The target was Cro, a modular protein from Xenorhabdus, and the sequence used may represent just one of its domains.

Target sequence: MTISDIVIAVVLEKGTNEKQCNKKVIDIAGSQAKLAQVLGCAQSLISAWLYGKKRVSVSRVPDIVVFSNGVVQTHELRPDLPTVF

The site comprised helical surfaces and adjoining loops, and the binder was an antibody Fv, numbered sequentially along each chain.

Starting design: VH: QVQLVQSGAEVKKPGSSVKVSCKASGGSSDNYIISWVRQAPGQGLEWMGGIRMALGSANYAQKFQGRVTITADESTSTAYMELSSLRSEDTAVYYCARIDLGYRPGYAMKIWGQGTMVTVSS VL: DIQMTQSPSTLSASVGDRVTITCRASQSISNRLAWYQQKPGKAPKLLIYKASNLESGVPSRFSGSGSGTEFTLTISSLQPDDFATYYCQQEFNARFTFGGGTKVEIK

Initially, the heavy chain lay mainly against target Val66, Phe67 and Asn69, while light Arg32 and Lys50 formed salt bridges with target Asp63. All structures and effects described here are model predictions, untested by experiment.

The first step, light Phe96 to Thr, was predicted to be severely damaging. The ring had rested on target Val66, and without it no reliable pose emerged. A small polar side chain probably could not fill that hydrophobic space, and the starting design was kept.

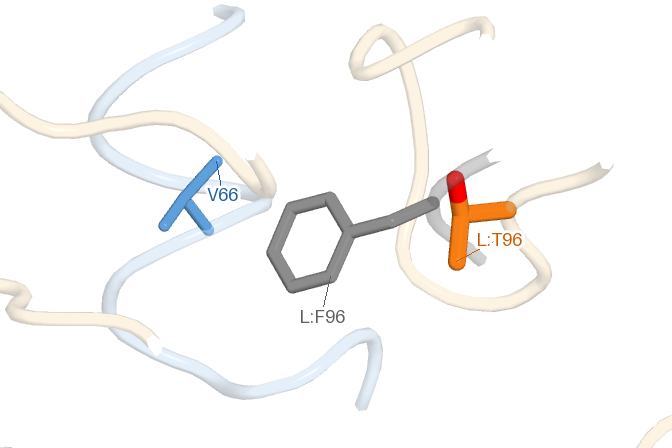
Light Phe96 to Thr beside target Val66, with the old side chain gray, the new one orange and target residues blue. Only one of the repeated predictions is pictured each time, with dashes for its possible hydrogen bonds; the text follows the consensus of the predictions, so the two can differ.

Replacing heavy Leu55 with His was predicted to improve binding, and was carried forward. Leucine had packed against target Ile28, whereas histidine only grazed it, so the contacts did not explain the gain.

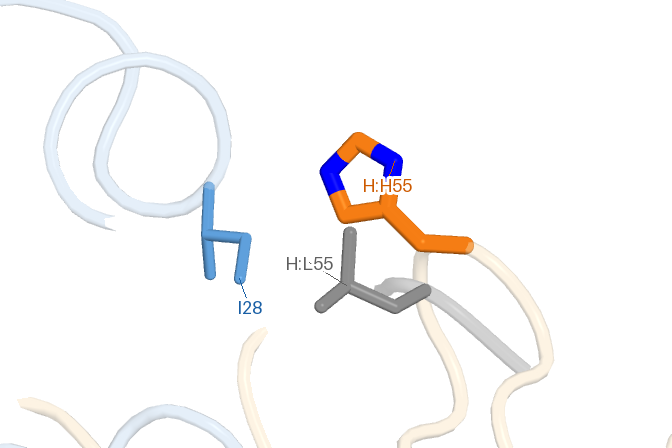
Heavy Leu55 to His near target Ile28.

The next step combined heavy Arg52 to Leu, Ala54 to Ser and Tyr107 to Gly, with a positive predicted effect. Leu52 gave up arginine's hydrogen bond to the target Phe67 backbone and lay against target Ile28, Ser68 and Asn69. Position 54 made no lasting contact, and Gly107 lost the tyrosine's packing on target Asp63 and Val66. Meanwhile, heavy Pro105 settled on target Val38 and Phe67, and heavy Asp30 paired with target Lys34. Removing bulk may have let the loops reseat, and all three replacements were retained.

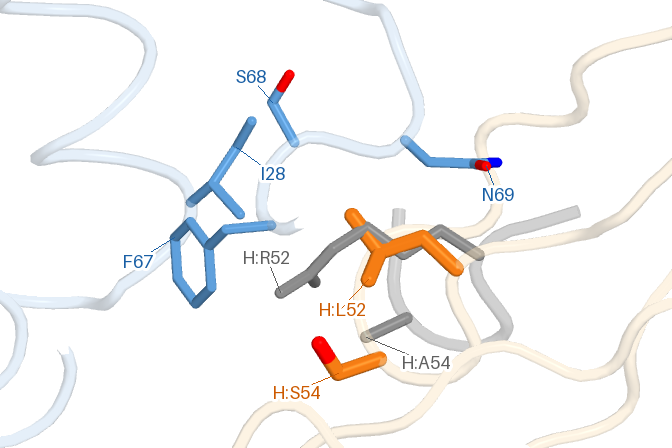
Heavy Arg52 to Leu and Ala54 to Ser, with target Ile28, Phe67, Ser68 and Asn69.

With heavy Ala58 to Leu, heavy Pro105 to Asn and light Arg32 to Tyr, the design was expected to be a much weaker binder. No dependable pose was found. Loss of the proline's nonpolar packing or the arginine's salt bridge to target Asp63 could have been responsible, and the set was dropped.

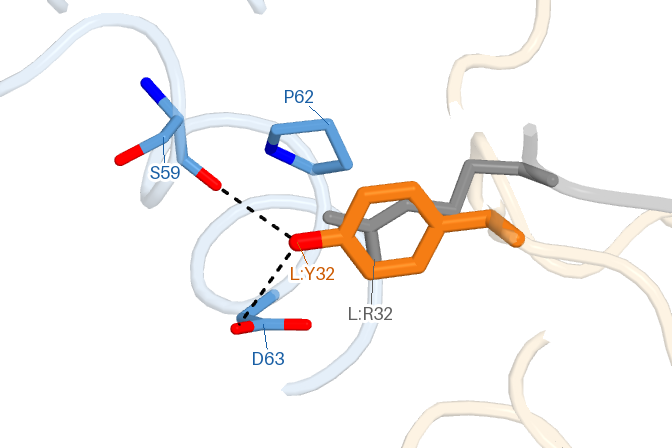
Light Arg32 to Tyr, with target Ser59, Pro62 and Asp63.

Heavy Asn31 to Tyr and Arg104 to Met were together predicted to be advantageous. Asn31 had made no steady contact, but the tyrosine hydrogen-bonded to the backbone of target Ala29 and packed on Ala29, Val38 and Phe67. Met104 preserved a backbone-to-backbone hydrogen bond with target Val38 and added packing on Leu39. The extra hydrophobic coverage apparently outweighed the loss of the heavy Asp30 salt bridge, and both were kept.

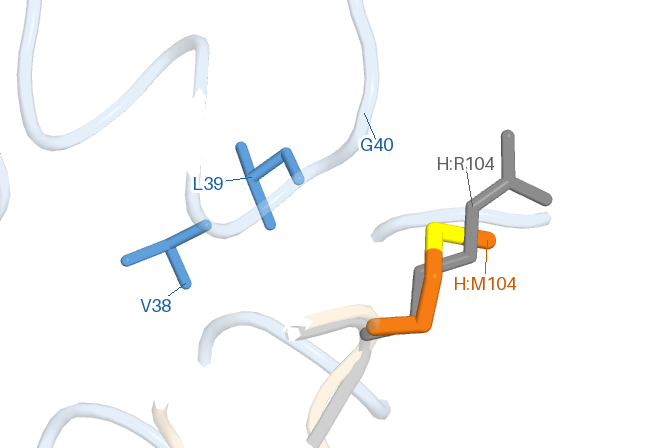
Heavy Arg104 to Met, with target Val38, Leu39 and Gly40.

A variant carrying heavy Gly102 to Ser, heavy Gly106 to Ala and light Ser30 to Tyr was predicted to bind better, and became the best design so far. Both heavy positions stayed marginal to the interface, while light Tyr30 reached target Val58, which the serine had not. Light Arg32 exchanged a hydrogen bond to the target Ser59 backbone for packing on Asp63. The new aromatic contact was a plausible contributor, as was stiffening of the heavy loop through loss of its glycines.

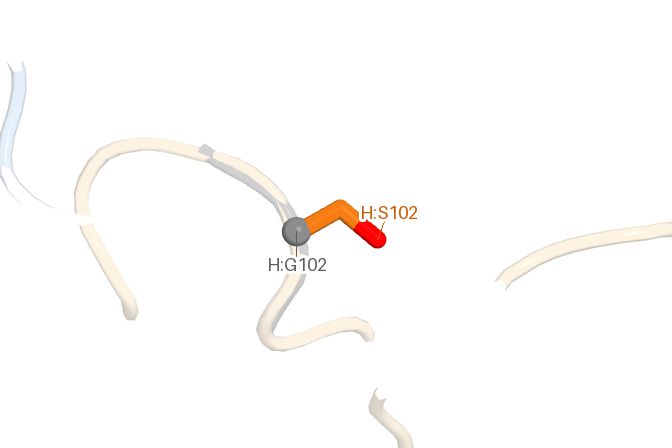
Heavy Gly102 to Ser, with no target residue near enough to be shown.

The predicted effect of heavy Leu52 to Trp with heavy Ser102 to His was negative. Leu52, by then resting on target Asn69, gave way to a ring lying on Ile28 and Phe67, while position 102 remained peripheral. Heavy Tyr31 lost its packing on target Ala29 and heavy Met104 lost target Leu39, suggesting that the added bulk disturbed the fit. Neither replacement was kept.

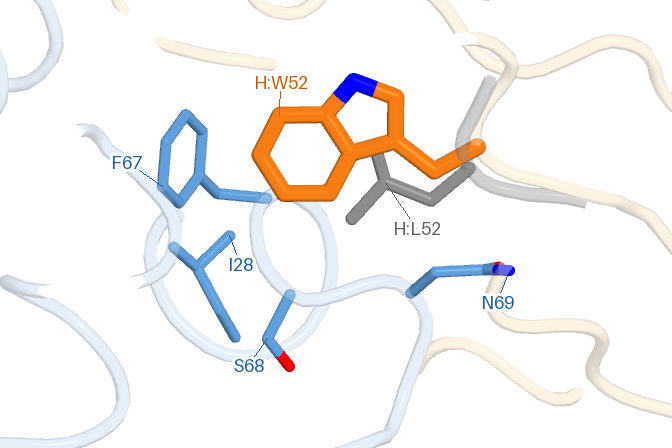
Heavy Leu52 to Trp, with target Ile28, Phe67, Ser68 and Asn69.

Heavy Pro105 to Arg, alone, was predicted to be harmful and was rejected. Proline had fitted against target Val38, Asp63 and Phe67, whereas arginine merely brushed Asp63 and formed no salt bridge. Neighboring heavy Met104 also lost its backbone hydrogen bond and packing, so the rigid proline probably shaped the loop as well as touching the target.

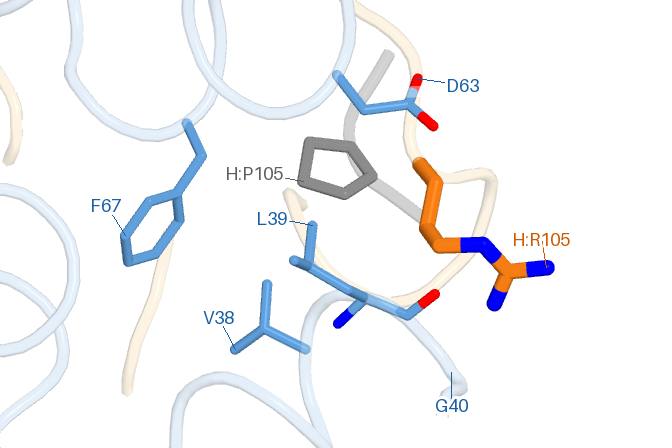
Heavy Pro105 to Arg, with target Val38, Leu39, Asp63 and Phe67.

Combining heavy Leu52 to Glu, light Lys50 to Arg and light Phe92 to Tyr gave a design predicted to bind far worse. The original residues had contacted target Asn69, Asp63, and Pro62 with Phe85, respectively, but the discarded variant yielded no trustworthy pose. Burying a charge at heavy 52 may have been costly, although the milder light replacements could not be cleared.

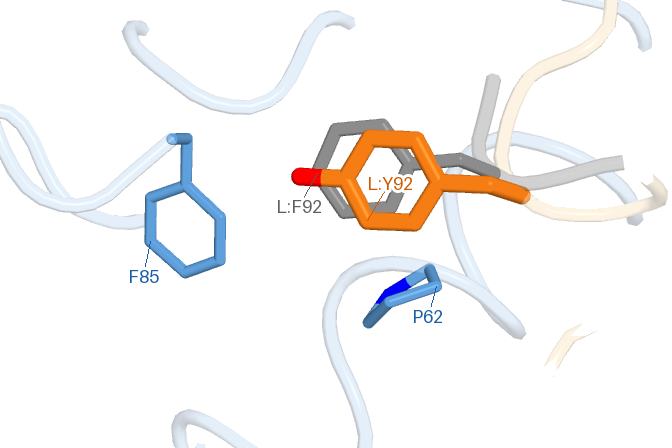
Light Phe92 to Tyr, with target Pro62 and Phe85.

Heavy Leu52 to Tyr, Ser57 to Asn and Ser102 to Ala were expected to make a weaker binder, and were not adopted. Tyr52 added packing on target Ile28, Asn57 kept a backbone hydrogen bond to target Asn69 and reached Val71, and Ala102 changed little. Heavy His55 also bonded to the target Ile28 backbone. These gains evidently did not compensate, perhaps because heavy Tyr31 slipped off target Val38.

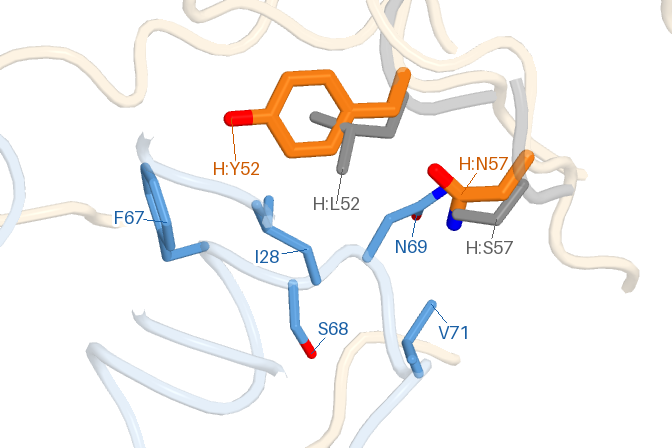
Heavy Leu52 to Tyr and Ser57 to Asn, with target Ile28, Phe67, Asn69 and Val71.

For light Arg32 to Val with light Phe92 to Trp, the predicted effect was strongly negative. Valine still met target Pro62 but could not pair with Asp63, while tryptophan kept the phenylalanine's contacts and added target Thr74. Heavy Met104 also took over the surface that heavy Pro105 had covered. The missing salt bridge and shifted loop were likely liabilities, and the pair was set aside.

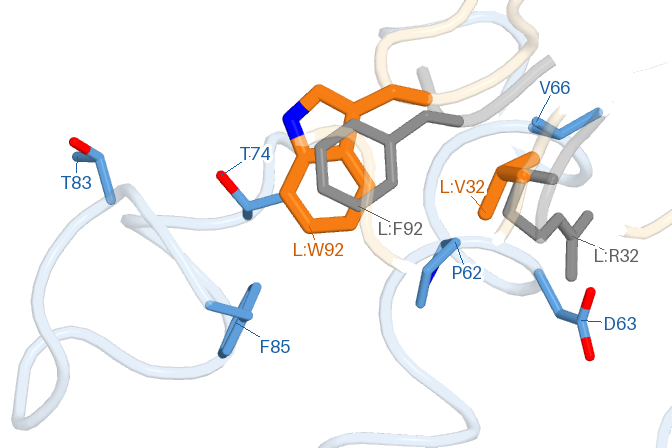
Light Phe92 to Trp and Arg32 to Val, with target Pro62, Asp63, Thr74 and Phe85.

A step with heavy Met104 to Tyr, heavy Pro105 to Arg and light Glu91 to Lys was predicted to be highly damaging. Both heavy positions lost steady contact, including the backbone hydrogen bond to target Val38, although heavy Tyr103 picked up target Leu39. Light 91 only skimmed target Val66 with either charge. The rejected variant again suggested that this heavy loop depended on its proline.

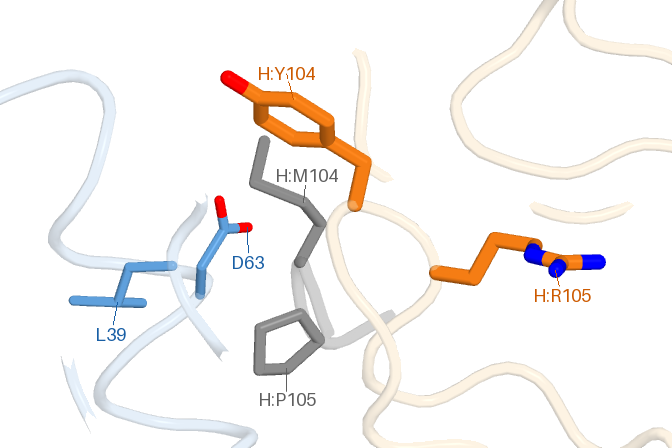
Heavy Pro105 to Arg and Met104 to Tyr near target Leu39 and Asp63, with the old binder overlaid on the new pose.

Heavy Ser57 to Gly, heavy Tyr103 to His and light Tyr30 to Asn were predicted to worsen binding, and were dropped. Gly57 retained the hydrogen bond to target Asn69, which needed only backbone, and position 103 stayed marginal. Light Asn30 no longer reached target Val58, and light Phe92 lost target Phe85, pointing to reduced hydrophobic coverage by the light chain.

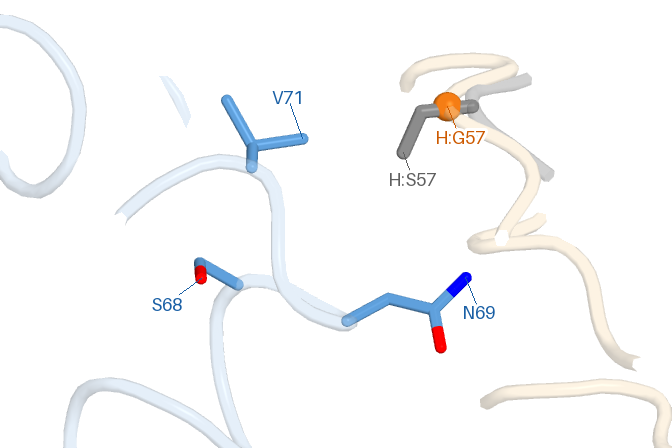
Heavy Ser57 to Gly, with target Ser68, Asn69 and Val71.

A much weaker binder was expected from heavy Ile51 to Ser, heavy Tyr103 to Ile and light Tyr30 to Asp. The heavy positions had little target contact before or after, while light Asp30 lost target Val58. Packing also lapsed between heavy Tyr31 and target Val38, heavy Met104 and target Leu39, and light Arg32 and target Asp63. Such scattered losses suggested a broadly loosened fit, and nothing was carried forward.

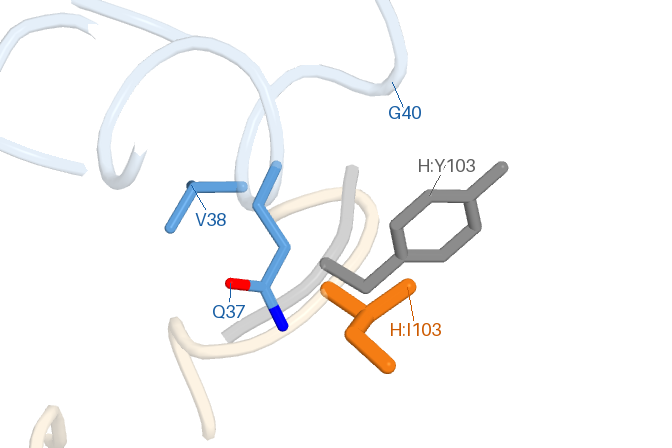
Heavy Tyr103 to Ile, with target Gln37, Val38 and Gly40.

Heavy Leu52 to Ile with light Arg32 to Lys was predicted to bind worse, and was not retained. Isoleucine still lay on target Asn69, and lysine kept the salt bridge to target Asp63 but no longer packed against it. Heavy Tyr31 left target Ala29 and Val38 and bonded to the Phe67 backbone instead. Shape therefore seemed to matter even when charge and hydrophobicity were conserved.

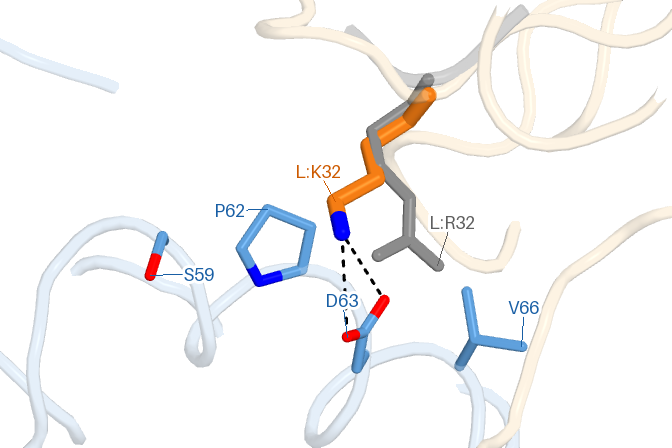
Light Arg32 to Lys, with target Ser59, Pro62, Asp63 and Val66.

Heavy Ala58 to Arg was predicted to be tolerated, with essentially no change in binding. Both side chains only grazed target Asn69, probably leaving room for the larger one, although heavy Met104 lost its packing on target Leu39. The best design so far was left unchanged.

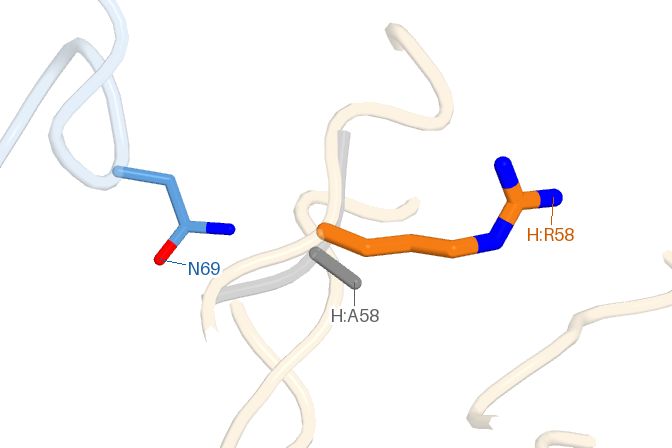
Heavy Ala58 to Arg near target Asn69.

The best design overall came from the sixth step. It had a confidently modelled interface and was predicted to bind far better than the starting design. It carried heavy Tyr31, Leu52, Ser54, His55, Ser102, Met104, Ala106 and Gly107, plus light Tyr30.

Final design: VH: QVQLVQSGAEVKKPGSSVKVSCKASGGSSDYYIISWVRQAPGQGLEWMGGILMSHGSANYAQKFQGRVTITADESTSTAYMELSSLRSEDTAVYYCARIDLSYMPAGAMKIWGQGTMVTVSS VL: DIQMTQSPSTLSASVGDRVTITCRASQSIYNRLAWYQQKPGKAPKLLIYKASNLESGVPSRFSGSGSGTEFTLTISSLQPDDFATYYCQQEFNARFTFGGGTKVEIK

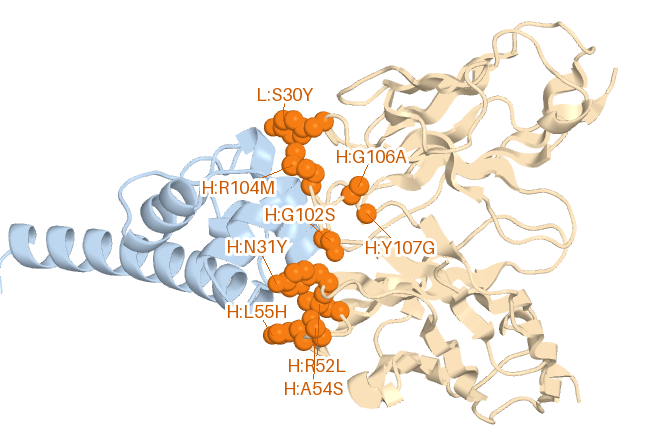
The final complex, with the target pale blue, the binder pale orange and side chains differing from the start as orange spheres.

Overall, the predictions favored close hydrophobic coverage of target Ala29, Val38, Leu39 and Phe67, supplied by an aromatic hydrogen-bond donor at heavy 31, a flexible nonpolar side chain at heavy 104 and a rigid proline at heavy 105. Target Asn69 was held by the backbone of heavy 50 and 57, with leucine alongside at heavy 52, and histidine was preferred to leucine at heavy 55 near target Ile28. On the light chain, the favored arrangement placed Arg32 and Lys50 against target Asp63, Tyr30 on target Val58, and Phe92 on target Pro62 and Phe85.

The clearest replacements to avoid, each tested alone, were threonine for light Phe96 and arginine for heavy Pro105. Evidence from combined replacements also weighed against aromatic, acidic or beta-branched residues at heavy 52, small polar residues at light 30, and exchanging light Arg32. Added contacts were not favored when they came at the expense of the packing around target Val38.